Substitutions in a minibinder against S-adenosylmethionine decarboxylase proenzyme

The surface covered by the binder was a largely helical patch on S-adenosylmethionine decarboxylase proenzyme from an Actinomycetes bacterium, where leucine and valine side chains lay among charged ones. The binder was a 78-residue minibinder that faced this patch with two helices. All structures and effects described here came from comparing computed models, and none was measured.

Target sequence: MSPLAMPRLGRHVVADVDSCTHELLDDAAGLELLLREAARVAGATLLSAHHHRFEPFGASAMCVLSESHISIHTWPELGAATLDAYTCGDHADPRRAIDHVLRVLEPGGVRLVELARGGDSLESRPIPWPSSARA

Starting binder sequence: QDYDYDLAQEDLPALIRFLAKLAKRKMKKKGLSTEEAIEAFGDDLKDFLEDFAREYGISVEELIKLLKEALEEEDADQ

Predicted starting complex, target first:
């Protein structure tokens, strides 16, 4: 029996990227600052921000928001990262957060998916990649 | 005790180092001088620079000066 009247809880945008600059992906503190600005661009309210450096390379950074979170995890040796931005409610826009991070990192390849969280089923919708690689 | 004030004071050197890496990427990709690379930040990072300058209580001009100094130090390290 599915939950009756399960409300939509939020929007969750996830991205896998490649061909990023090694030094940017290995800069854990800088990535945290980037996520803080992404939260502002999304119209979200920042509660706390964190990062961790890994040996020999790599970083994780995360912002906790009133509306949920933004995070990034990197593999500088591969030029790769995974990002996600989740916001509940309708006033914050997690797509704007992800777009901001992508503009700064300038990845060569991007895969984007939006997940509708809550409701009666977990649904996903691929987001078309902007044609920046073509330009 | 919130993280807000102490974190902001610790963030400025990290911000400067990150911005320096962005500028160096533009310098290498486009053959730009330091000043040209910083100017190329405008459309992409304007709000970023303005937001952090305001949080640190400094002008964007002071932030740019710190960035230029950091870029000169990184050249000497290479």
């Amino acid at each position: 029996m599915s939950p009756l009247a399960m409300p939509r809880l939020g929007r969750h945008v996830v991205a896998d990227v490649d061909s990023c600059t090694h030094e940017l992906l290995d800069d854990a503190a800088g990535l945290e600052l980037l996520l803080r600005e992404a939260a502002r661009v999304a119209g979200a309210t920042l509660l706390s921000a964190h990062h961790h450096r890994f040996e020999p390379f790599g970083a994780s950074a995360m912002c906790v928001l009133s509306e949920s979170h933004i995070s990034i995890h990197t593999w500088p040796e591969l030029g790769a990262a995974t990002l996600d931005a989740y916001t509940c409610g309708d006033h914050a826009d997690p797509r704007r957060a992800i777009d901001h991070v992508l503009r700064v990192l300038e990845p060569g390849g991007v895969r984007l998916v939006e997940l509708a969280r809550g409701g009666d089923s977990l649904e996903s919708r691929p987001i078309p990649w902007p044609s920046s690689a073509r330009a | 005790q919130d993280y807000d004030y102490d974190l902001a004071q610790e963030d400025l050197p990290a911000l400067i180092r990150f911005l320096a890496k962005l500028a160096k990427r533009k310098m290498k990709k486009k053959g730009l001088s330091t000043e040209e690379a910083i100017e190329a930040f405008g459309d992409d990072l304007k709000d970023f620079l303005e937001d952090f300058a305001r949080e640190y209580g400094i002008s964007v001009e002071e932030l740019i000066k710190l960035l230029k100094e950091a870029l000169e130090e990184e050249d000497a390290d290479q």

Round 1. With D11->Q and Y56->F, the binder was predicted to bind more avidly than the starting design. In the first helix, D11 had packed against target L33 and formed a salt bridge with target R36, whereas the neutral Q11 made a hydrogen bond to R36. Position 56, in the second helix, had no stable contact with either side chain, and binder K26 lost its salt bridge to target E106. These contacts did not explain the gain, but both substitutions were carried forward.

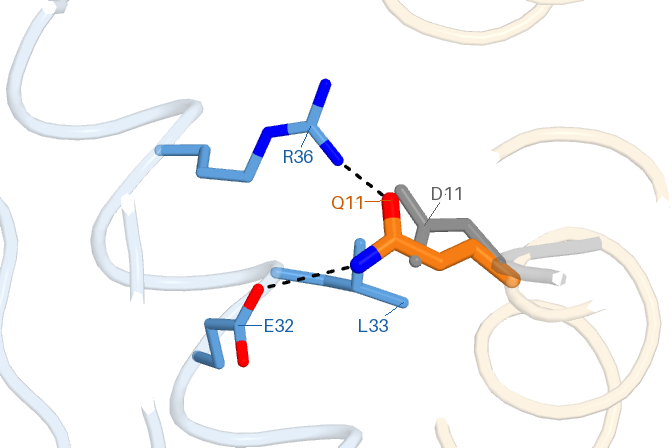
D11->Q beside target E32, L33 and R36, with the old side chain in gray, the new one in orange and target residues in blue. The close-ups each come from a single predicted structure, whose polar contacts are dashed; the text follows the consensus of the predictions, so the two can differ.

Round 2. For the variant with F18->N and F48->H, the modelled interface bound far worse than that of the best design so far. F18, in the first helix, had lain against target L24, D27, G30, L34 and V104, while F48, in the second, had met target L34 and E37. No reliable binding arrangement emerged for the variant. Polar side chains were probably poor replacements for rings covering this largely nonpolar surface.

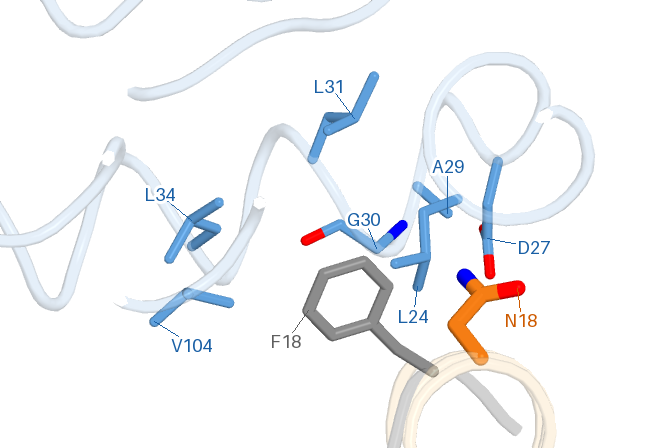
F18->N laid onto the earlier design's pose, near target L24, G30, L34 and V104.

Round 3. The complex bearing F18->E and K21->N was likely far looser than with the best design so far, and the model could not place the binder with confidence. K21, in the first helix, had rested on target E23 and L24 and paired with target D27. The substitutions removed that positive partner and introduced a negative charge where the F18 ring had met D27 and the leucines, so either could have contributed.

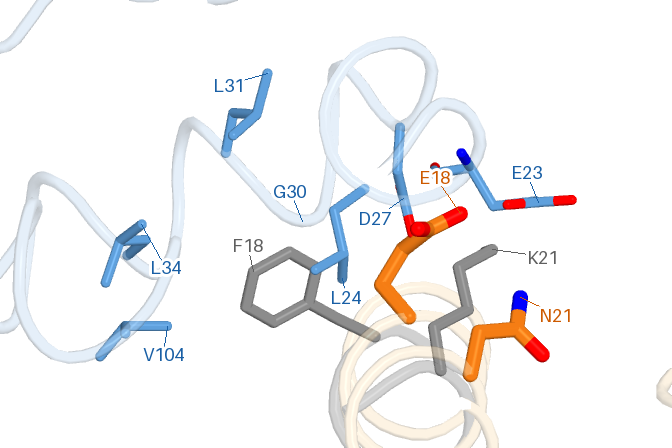
F18->E and K21->N laid onto the earlier design's pose, near target E23, L24, D27 and L34.

Round 4. With F18->S and R25->H, the predicted affinity was far lower, and the binder's position was again uncertain. R25, in the first helix, had packed against target L24 and E106, formed a salt bridge with E106, and hydrogen-bonded to the backbone of target V104 and L105. Histidine, shorter and mostly neutral, was unlikely to reproduce that network, and serine offered little of phenylalanine's bulk.

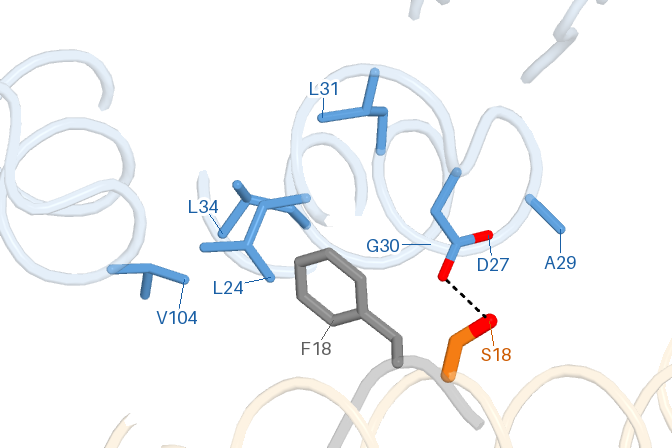
F18->S among target L24, D27, G30, L34 and V104.

Round 5. The binder with D4->K and F48->M was expected to bind more avidly than the best design so far. Position 4 had no lasting target contact before or after. F48 had packed against target L34 and E37, whereas M48 lay against E37 and target H100, and binder D44 gained a backbone hydrogen bond with target R103. Flexible methionine may have fitted better between the target's helices, although the charge reversal at position 4 could also have mattered. Both substitutions were kept, and later rounds built on them.

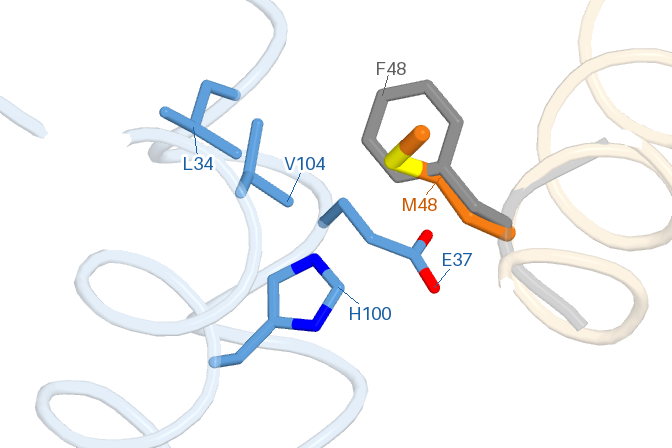
F48->M beside target L34, E37, H100 and V104.

Round 6. For the variant with M48->I and E55->Q, the interface was computed to bind worse. I48 still met target H100 but lost methionine's contact with target E37, perhaps because a branched side chain had less reach. In the second helix, E55 had formed salt bridges with target R36 and R40, while Q55 only grazed E37 and R40. A new salt bridge from binder D47 to target R103 evidently did not compensate.

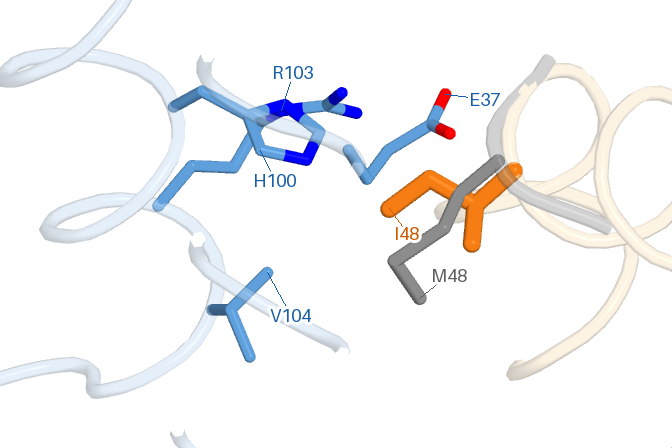
M48->I beside target E37, H100, R103 and V104.

Round 7. The complex bearing A14->S and F52->Y was likely about as tight as with the best design so far. Position 14, in the first helix, only brushed target A29 and L33 with either residue. In the second helix, Y52 preserved the packing of F52 against target L33 and E37 and added a hydrogen bond to the L33 backbone. The ring apparently did the same job either way, and the pair was not adopted.

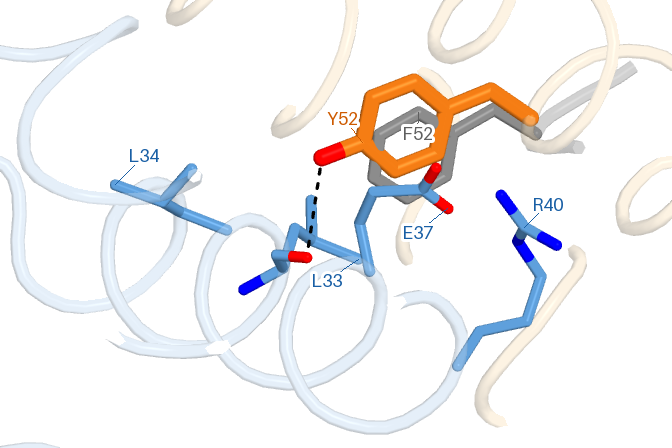
F52->Y beside target L33, L34, E37 and R40.

Round 8. With D44->S and E55->Q, the predicted affinity was about the same. D44, in the second helix, had made a backbone hydrogen bond with target R103, which S44 scarcely reached. Q55 again gave up the salt bridges to target R36 and R40, while binder L7 came to rest against R36. Since E55->Q was tolerated here, M48->I became the likelier cause of the loss in round 6.

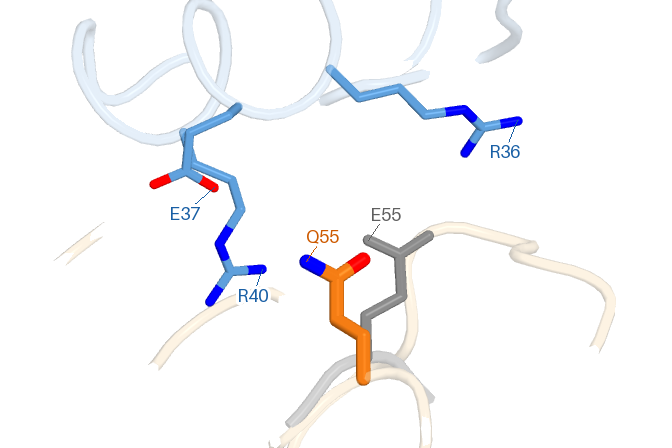
E55->Q beside target R36, E37 and R40.

Round 9. The binder with K21->F and D44->S was predicted to bind less avidly than the best design so far. F21 packed against target E23, L24 and D27 but could not retain lysine's salt bridge to D27. Binder R17 took up that pairing, binder F18 lost contact with D27, and S44 had no stable target contact. D44->S had been tolerated in round 8, which suggested that lysine suited this acidic edge better than a ring did.

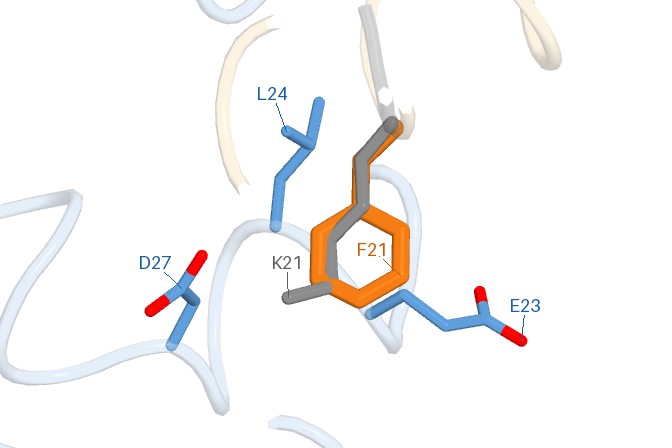
K21->F beside target E23, L24 and D27.

Round 10. For the variant with F18->A and F52->N, the modelled interface bound far worse, and no dependable pose was found. Alanine was nonpolar but probably too small to span target L24, L34 and V104 as F18 had. Asparagine also removed the ring that had covered target L33, so the damage could not be assigned to either position alone.

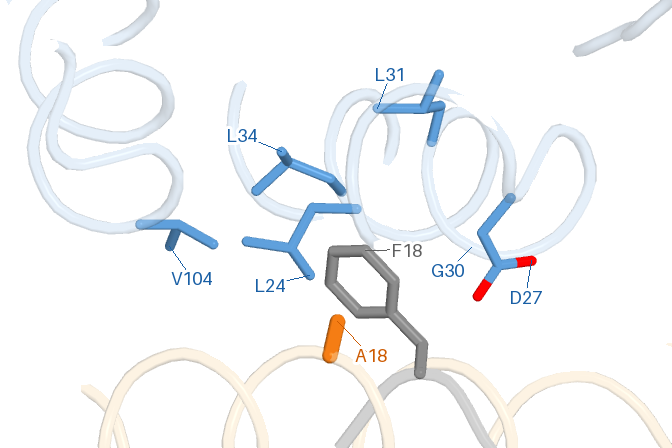
F18->A among target L24, D27, G30, L34 and V104.

Round 11. The complex bearing L22->H and R25->K was likely far looser than with the best design so far. L22, in the first helix, had packed against target L24 and V104. H22 stayed against V104 and hydrogen-bonded to its backbone, but left L24. K25 made a hydrogen bond to target T21 in place of arginine's whole network, and the salt bridge to target E106 passed from binder K29 to K26. Preserving the charge at position 25 did not preserve its contacts, plausibly because lysine lacked arginine's broad array of hydrogen-bond donors, though histidine may have shared the blame.

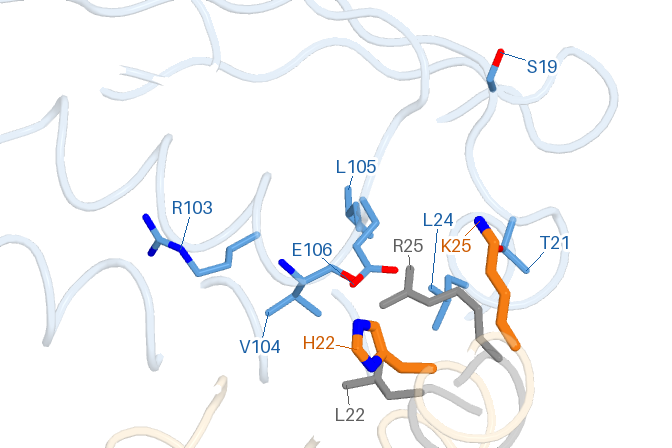
L22->H and R25->K near target T21, L24, V104, L105 and E106.

Round 12. With Q11->E and L45->K, the computed affinity was essentially unchanged. Q11 by then only skimmed target L33 and R36. E11 formed a salt bridge with R36 but approached the negative target E32, so attraction and repulsion may have cancelled. In the second helix, K45 packed against target V104 as L45 had, presumably through its hydrocarbon stem. Binder D44 lost its backbone hydrogen bond with target R103.

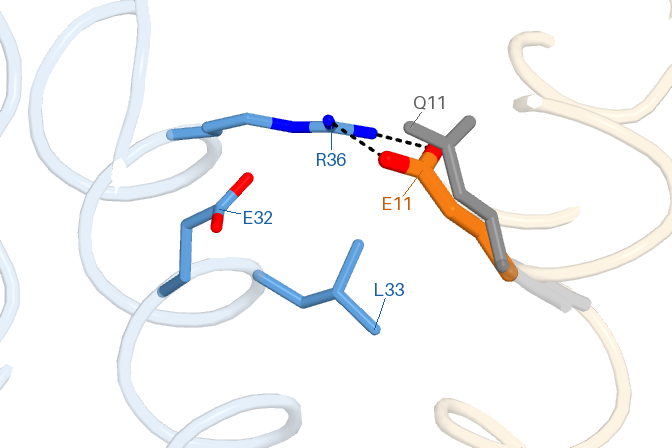
Q11->E beside target E32, L33 and R36.

Round 13. The binder with F18->T and R25->K was expected to bind far less avidly, and the model settled on no convincing arrangement. Small, polar threonine probably left much of the surface around target G30 and L34 uncovered. Lysine had already failed to reproduce the bonds from R25 to target V104, L105 and E106 in round 11, so both substitutions were suspect.

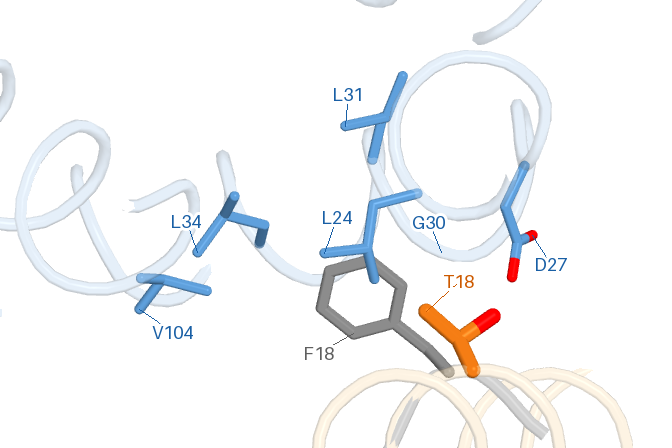
F18->T laid onto the earlier design's pose, near target L24, G30, L34 and V104.

Round 14. For the variant with D47->L and E55->P, the predicted interface bound much as before. In the second helix, D47 had only grazed target E37, and L47 brushed E37 and target V41. P55 abandoned the salt bridges to target R36 and R40. Binder D44 traded its backbone hydrogen bond with target R103 for packing against R103 and H100 and a hydrogen bond to H100, which binder M48 no longer touched. As in round 8, the charge at position 55 seemed dispensable.

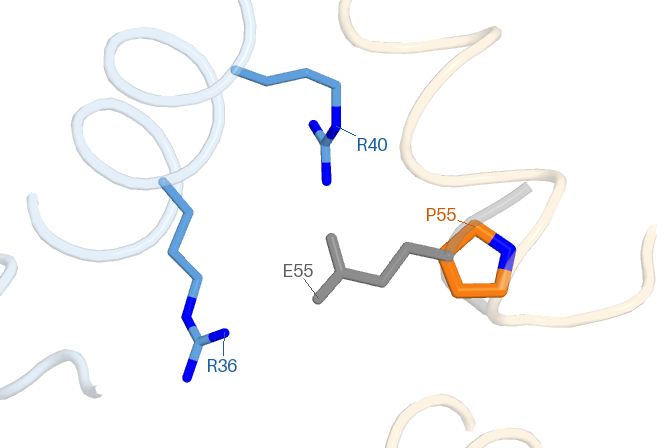
E55->P beside target R36 and R40.

Round 15. The complex bearing R17->L and K29->N was likely no different in tightness from that of the best design so far. Both positions lay in the first helix. Arginine and leucine at 17 each made only marginal contact with target D27. N29 lost the salt bridge from K29 to target E106, perhaps at little cost because binder R25 still paired with that glutamate.

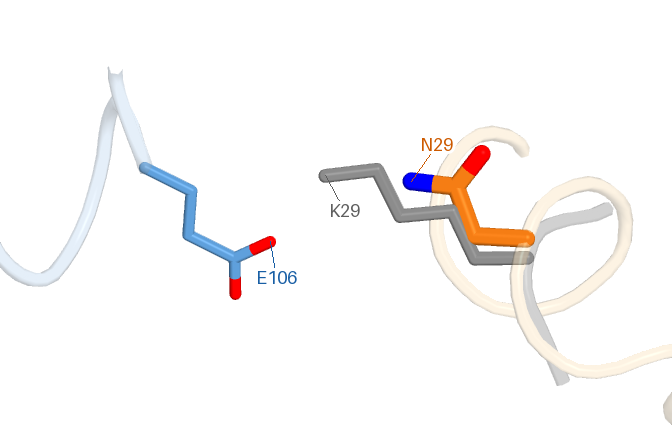
K29->N beside target E106.

Round 16. With F18->H and D47->R, the predicted affinity was far lower, and the binder could not be positioned reliably. Histidine retained a ring, but a smaller and more polar one, where F18 had met target L24, L34 and V104. Position 47 had hardly touched target E37 and had tolerated leucine, making F18->H the likelier cause, although arginine was not tested alone.

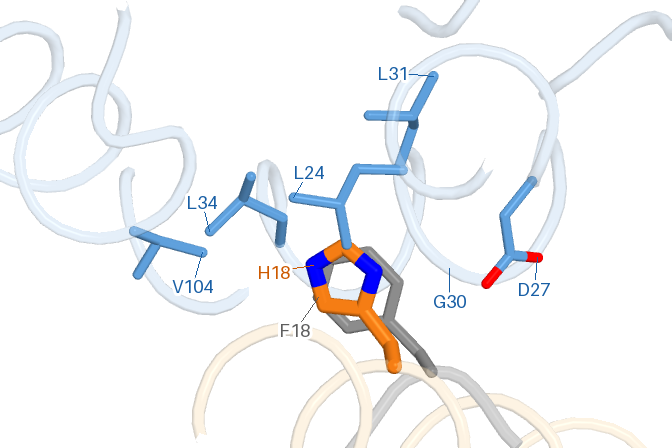
F18->H among target L24, D27, G30, L34 and V104.

The best design overall came from round 5 and carried D4->K, D11->Q, F48->M and Y56->F. It had a confidently modelled interface and was predicted to bind far better than the starting design.

Final binder sequence: QDYKYDLAQEQLPALIRFLAKLAKRKMKKKGLSTEEAIEAFGDDLKDMLEDFAREFGISVEELIKLLKEALEEEDADQ

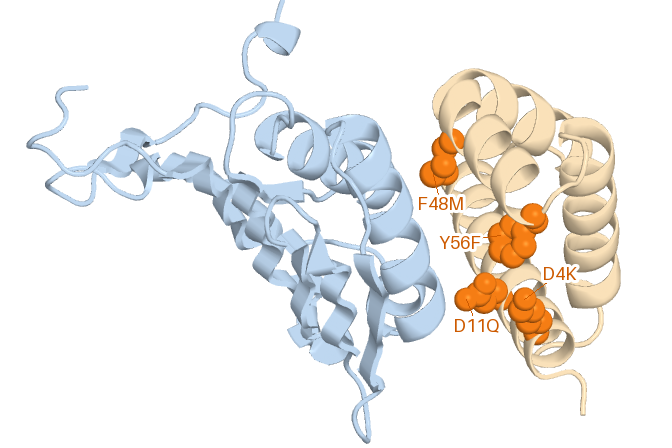
The whole final complex, with the target in pale blue, the binder in pale orange and side chains differing from the start as orange spheres.

Because substitutions came in pairs, preferences at single positions remained inferences. The predictions most consistently favored a large nonpolar ring at binder position 18, over target L24, G30, L34 and V104. Beside it, they favored leucine at 22, arginine at 25 to engage target E106 and the neighboring backbone, and lysine at 21 to pair with target D27. On the second helix, they favored flexible methionine at 48, between target E37 and H100, and accepted phenylalanine or tyrosine at 52, over target L33. Binder positions 11, 14, 17, 29, 44, 45, 47 and 55 tolerated at least some change, even at the cost of salt bridges. The predictions argued against small, polar or charged residues at 18, against replacing L22 and R25 together, and more tentatively against a ring at 21 or isoleucine at 48.